# Mutations in an antibody Fv directed at a bacterial orphan protein

Target, an orphan protein from bacteria: MKLSVSNHTSDLYAKYVNVLACGDKPISVGKLHEFTDDLAKSQLLLQDFNWDDWYLNSHLVDRPEYIADASLHECQLLLTAMTRLERFSPGVMDNMRRQGVLIAILERYNNFSMQLAC

Starting Fv, with heavy chain (HC) and light chain (LC) each numbered sequentially: VH: EVQLVESGGGLVQPGGSLRLSCATSGYTSGWDTMHWVRQAPGKGLEWVASIFPRYGTTNYNQRFKGRFTISLDKSKRTAYLQMNSLRAEDTAVYYCASDRFGVLEYWGQGTLVTVSS VL: DIQMTQSPSSLSASVGDRVTITCRASQSISEYGDNFLHWYQQKPGKAPKVLISYASTLQSGVPSRFSGSGSGTDFTLTISSLQPEDFATYYCQHSYSAPNTFGQGTKVEIK

All structures and outcomes below were computed, and none was tested by experiment.

1. LC Ser97Gln lowered the predicted affinity relative to the parent sequence, here the starting design. The serine, in CDR-L3, only grazed target Arg87, and the longer glutamine did no more despite its hydrogen-bonding amide. The contacts did not explain the loss, and the serine was kept.

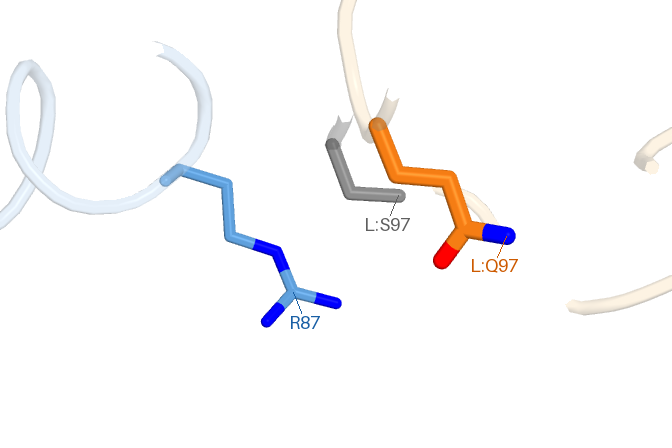
LC Ser97Gln beside target Arg87, with the old side chain in gray, the new one in orange and the target in blue, as in the other close-ups. Each close-up shows one of several predicted models, with close polar atoms joined by dashes; the text goes by what most predictions agree on, which may be fewer bonds.

2. Carrying HC Phe101Trp, the binder was predicted to bind less well than the parent sequence. The CDR-H3 phenylalanine had packed against a largely hydrophobic patch of target Phe49, Trp51, Trp54, Ala81, Arg84 and Leu85. Tryptophan reached target Phe88 and hydrogen-bonded to target Tyr55, but left Phe49 and Arg84. LC Tyr96 also lost its hydrogen bonds to target Arg87, and LC Glu31 came near the like charge of target Asp37. The larger ring may have been accommodated at the expense of the light-chain contacts, and it was not retained.

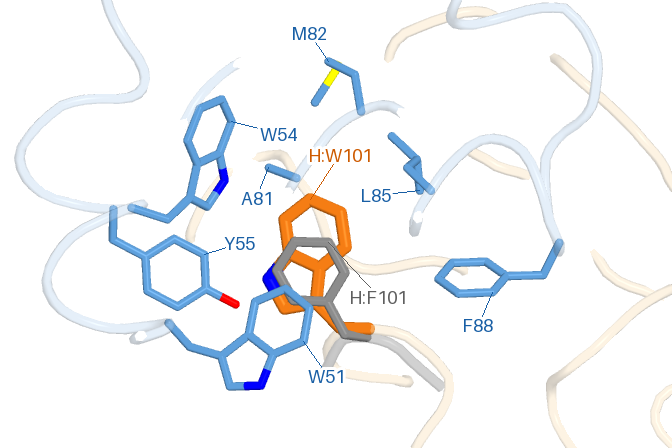
HC Phe101Trp with target Trp51, Trp54, Tyr55, Ala81, Met82, Leu85 and Phe88.

3. For the HC Asp99Glu + LC Tyr54Met mutant, the modelled interface bound worse. Before and after mutation, HC position 99 in CDR-H3 lay at the margin of target Phe88, and LC position 54 in CDR-L2 at the margin of target Arg84. HC Arg100 gained a hydrogen bond to target Tyr55, so the contacts offered no clear reason for the decline. Both mutations were dropped.

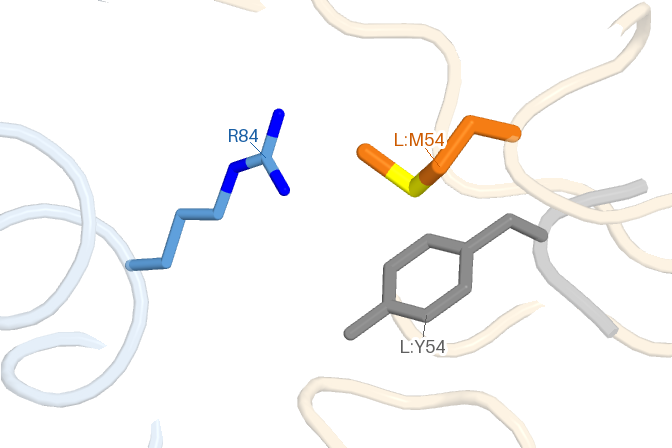
LC Tyr54Met near target Arg84.

4. The predicted effect of HC Phe101Lys on binding was strongly positive. Lysine gave up much of the phenylalanine's hydrophobic patch, but packed against target Trp51 and Tyr55, formed a salt bridge with target Asp52 and made a backbone hydrogen bond to target Tyr55. Its aliphatic stem and charged tip probably suited a site where aromatic rings adjoin an acid. Nearby, HC Trp31 exchanged target Met82 for Met96, HC Thr33 gained a hydrogen bond to target Ser89, and HC Asn59 traded a hydrogen bond to the target Phe88 backbone for packing on Pro90. This mutant became the parent sequence.

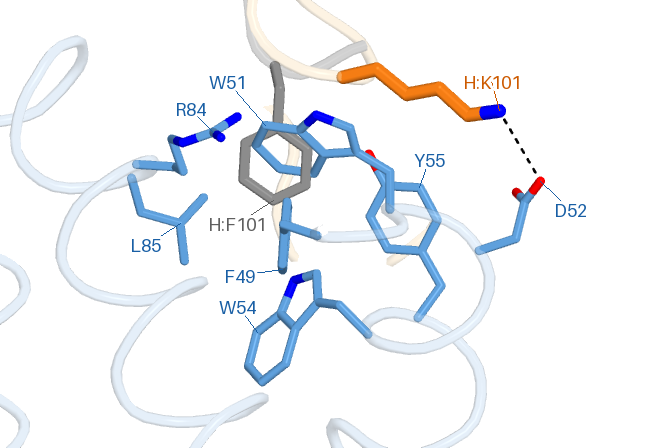
HC Phe101Lys with target Phe49, Trp51, Asp52, Trp54, Tyr55, Arg84 and Leu85.

5. With HC Thr57Ser + LC Ala98Leu, predicted affinity fell sharply. The CDR-H2 threonine had rested on target Gly91, whereas serine only brushed the adjacent Pro90. In CDR-L3, leucine contacted target Pro90 just as alanine had. Further away, HC Lys101 lost its salt bridge to target Asp52 and its hydrogen bond to target Tyr55. Altered packing around the target's Ser89–Gly91 loop may have disturbed CDR-H3, although neither mutation could be singled out. The parent sequence was unchanged.

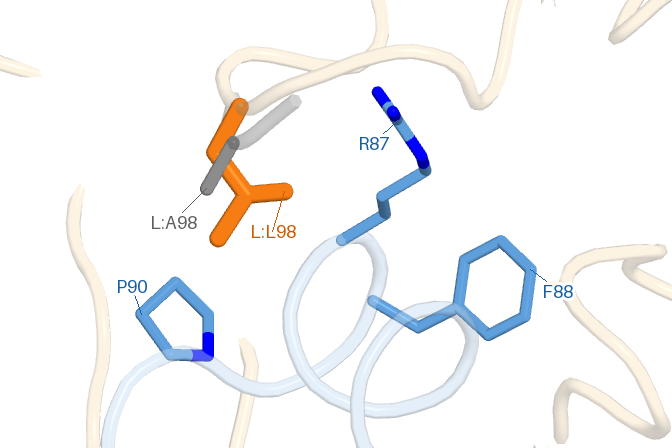
LC Ala98Leu with target Arg87, Phe88 and Pro90.

6. Carrying HC Arg54Lys + HC Lys101Phe, the binder was impaired in predicted binding. Lysine at CDR-H2 position 54 preserved the salt bridge to target Asp62. The restored phenylalanine returned to its hydrophobic patch and gave up the salt bridge to target Asp52, while the contacts of HC Thr33 with target Ser89 and HC Asn59 with target Pro90 disappeared. Because this largely undid mutant 4, the reversion was the likelier cause. Neither mutation was kept.

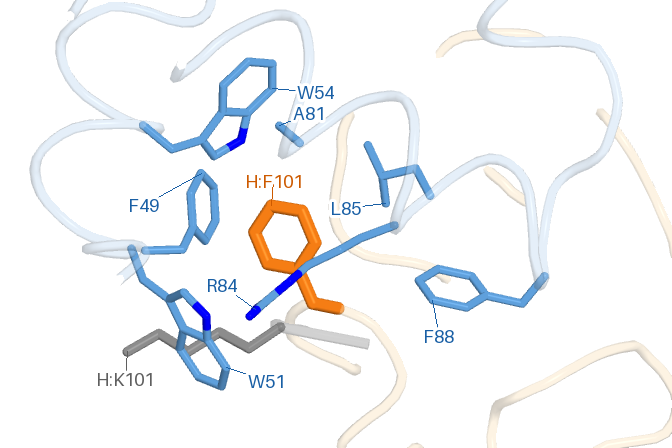
HC Lys101Phe with target Phe49, Trp51, Trp54, Ala81, Arg84, Leu85 and Phe88.

7. The HC Thr57Asn + HC Gly102Leu mutant was predicted to bind better than the parent sequence. Asparagine kept the contact with target Gly91, packed on Pro90 and hydrogen-bonded to the backbone of Ser89 and Pro90, a natural role for an amide facing a loop. In CDR-H3, leucine packed against target Trp51 and Phe88, which glycine had scarcely reached. LC Tyr32 moved from target Asp37 and Ala40 towards Gln47, and LC Glu31 no longer lay near target Asp37. Either mutation could have supplied the gain, and both entered the parent sequence.

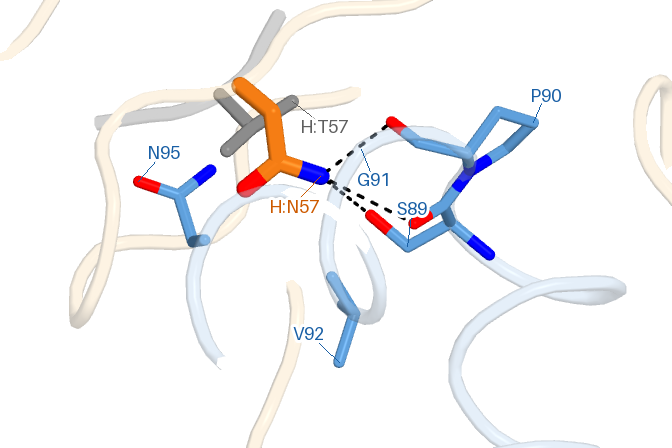
HC Thr57Asn with target Ser89, Pro90, Gly91, Val92 and Asn95.

8. The effect of LC Tyr32Gln on computed binding was roughly neutral. The CDR-L1 tyrosine had packed against target Leu45 and Gln47, both in a loop. Glutamine held the Leu45 contact and hydrogen-bonded to Gln47, suggesting that a polar interaction could stand in for the ring. The parent sequence retained tyrosine.

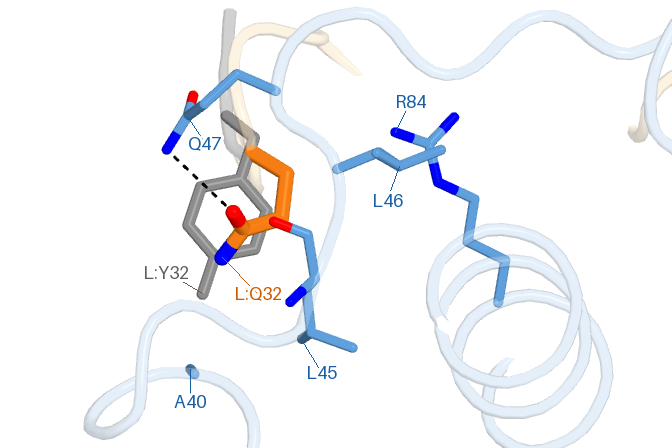
LC Tyr32Gln with target Ala40, Leu45, Leu46, Gln47 and Arg84.

9. HC Asp99Asn left the predicted affinity about the same. The aspartate by now packed against target Phe88, and the similarly shaped asparagine did likewise. The negative charge therefore appeared dispensable, but removing it brought no advantage and aspartate was kept.

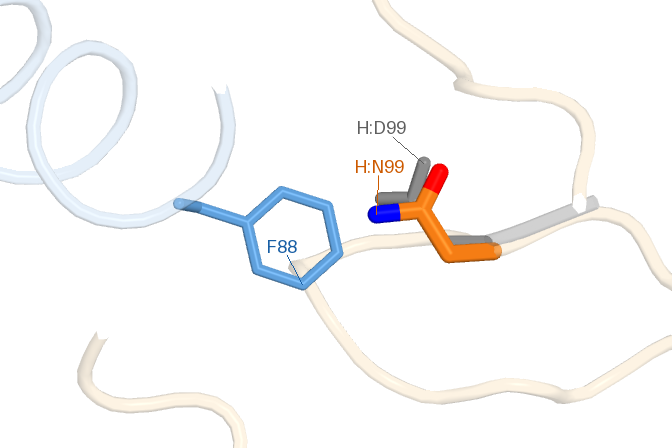
HC Asp99Asn against target Phe88.

10. Carrying HC Tyr55Thr + LC Glu31Leu + LC Ser97Gly, the binder had weaker predicted binding. The CDR-H2 tyrosine had covered a helical surface of target Val92, Asn95, Met96 and Gln99, of which the small threonine reached only Asn95. Leucine in CDR-L1 could not reproduce the glutamate's salt bridge to target Arg87, and glycine in CDR-L3 lost the serine's packing on that arginine. HC Asn57 also lost its hydrogen bond to target Ser89. Each mutation removed an interaction, so the cost could not be assigned to any one, and all were discarded.

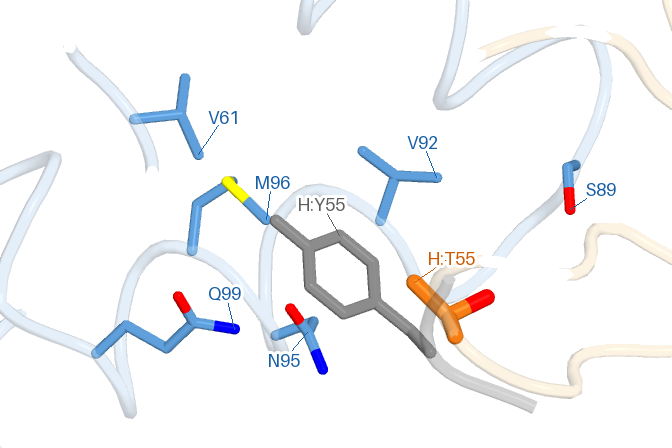
HC Tyr55Thr with target Val61, Ser89, Val92, Asn95, Met96 and Gln99.

11. For the HC Asp32Ser + HC Asn59Asp + LC Asn100Leu mutant, the modelled interface bound better. HC position 32 in CDR-H1 had no stable target contact with either residue. HC position 59 in CDR-H2 still packed on target Pro90, LC position 100 in CDR-L3 still packed on target Phe88, and LC Tyr32 gained contact with target Leu46. Leucine was plausibly a better partner than asparagine for the phenyl ring, but the contacts changed too little to establish a cause. All three mutations were carried into the parent sequence.

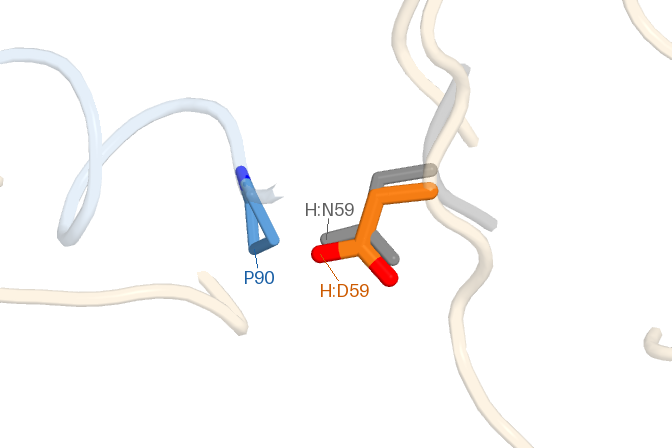
HC Asn59Asp beside target Pro90.

12. The predicted effect of HC Arg54Phe + LC Tyr54Phe + LC Tyr96Val was strongly negative. Replacing the HC arginine abolished the salt bridge to target Asp62, and LC position 54 lost its slight contact with target Trp51. In CDR-L3, valine kept neither the tyrosine's packing on target Arg87 nor its backbone hydrogen bond. LC Glu31 also lost a salt bridge to target Arg84. Weakening polar anchors on both chains probably accounted for the large drop, and the mutant was set aside.

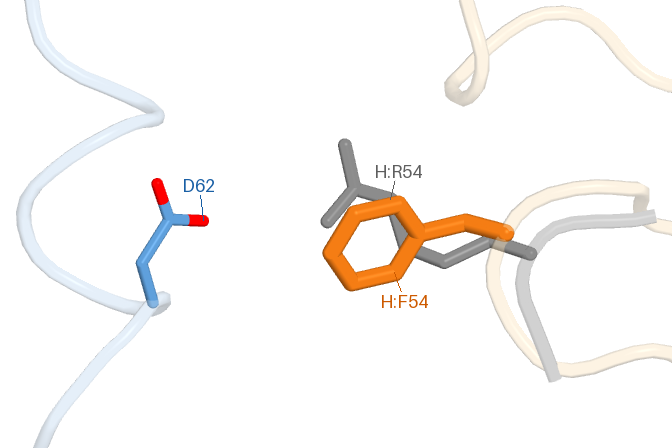
HC Arg54Phe beside target Asp62.

13. With HC Leu102Ser + LC Tyr32Met, predicted affinity was diminished. Serine still contacted target Trp51 and Phe88, but offered these rings less nonpolar surface than leucine. Methionine kept target Leu45 while losing Leu46 and Gln47, the latter a contact that the tolerated glutamine of mutant 8 had maintained. The salt bridge from LC Glu31 to target Arg84 was lost, and a new one from HC Arg100 to target Asp52 apparently did not compensate. The parent sequence stood.

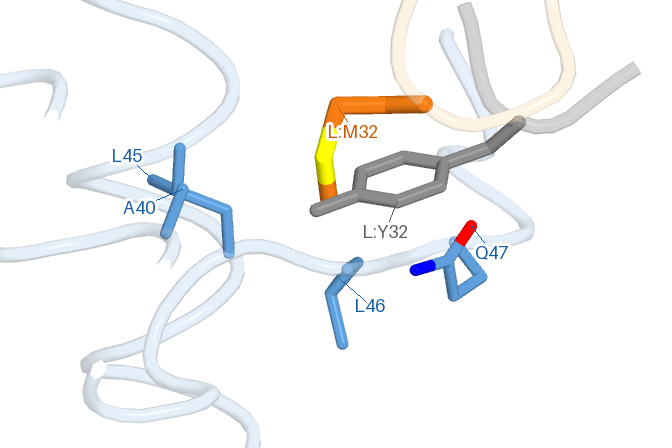
LC Tyr32Met with target Ala40, Leu45, Leu46 and Gln47.

14. Carrying HC Tyr55Leu + HC Asn57Asp + HC Asp59Glu, the binder was greatly impaired in predicted binding, and its pose shifted. Leucine packed on target Leu85, Val92 and Met96 but lost the tyrosine's hydrogen bond to Gln99. Aspartate, lacking the amide's hydrogen-bond donor, no longer bonded to the backbone of target Ser89 and Pro90, and glutamate engaged Ser89 in place of Pro90. HC Trp31 lost its contacts with target Trp54 and Ser58. Together, these CDR-H2 mutations appeared to unseat the neighbouring CDR-H1, and none was adopted.

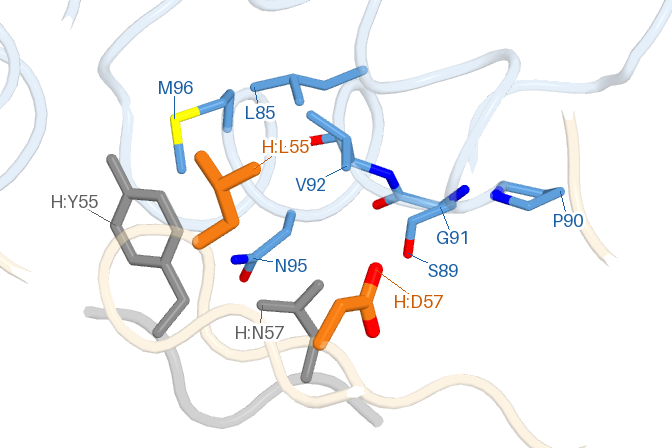
HC Tyr55Leu + HC Asn57Asp, with the old binder superposed on the new pose, beside target Leu85, Ser89, Pro90, Gly91, Val92, Asn95 and Met96.

The best design was mutant 11, which carried HC Asp32Ser + Thr57Asn + Asn59Asp + Phe101Lys + Gly102Leu and LC Asn100Leu. It was predicted to bind far better than the starting design, and its interface was modelled with confidence.

Final sequence: VH: EVQLVESGGGLVQPGGSLRLSCATSGYTSGWSTMHWVRQAPGKGLEWVASIFPRYGNTDYNQRFKGRFTISLDKSKRTAYLQMNSLRAEDTAVYYCASDRKLVLEYWGQGTLVTVSS VL: DIQMTQSPSSLSASVGDRVTITCRASQSISEYGDNFLHWYQQKPGKAPKVLISYASTLQSGVPSRFSGSGSGTDFTLTISSLQPEDFATYYCQHSYSAPLTFGQGTKVEIK

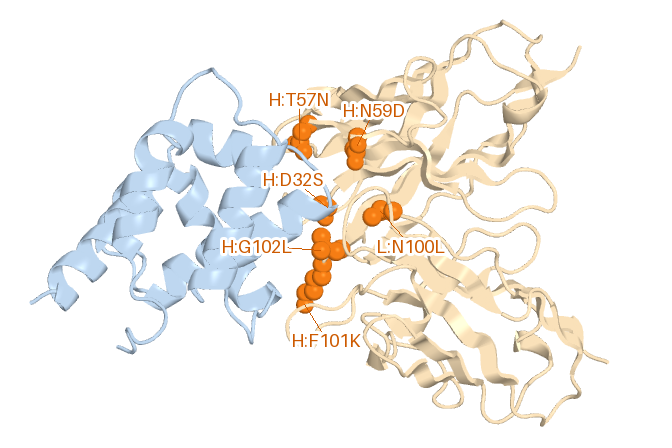
The final complex, with the target in pale blue, the binder in pale orange and side chains that differ from the start as orange spheres.

The predictions most clearly favored lysine over an aromatic residue at HC position 101, where it packed on target Trp51 and Tyr55 and paired with Asp52. Within combined mutants, they also favored leucines at HC 102 and LC 100 against target Phe88, and a neutral amide at HC 57 for the backbone of the target's Ser89–Gly91 loop. Aromatic residues covered much of the remaining surface: HC Trp31, never varied, lay against target Trp54, Tyr55 and Ser58, HC Tyr55 against the helix from Val92 to Gln99, and LC Tyr96 against Arg87. Complementary charges completed the interface, with a basic residue at HC 54 for target Asp62 and acids at LC 31 and 34 for the target's Arg84 and Arg87 patch. LC 32 tolerated glutamine and HC 99 tolerated asparagine. The predictions disfavored glutamine at LC 97, as well as combinations that shrank the tyrosines at HC 55 or LC 96, replaced salt-bridging residues with hydrophobic ones, or weakened the hold of HC 57 on the target loop.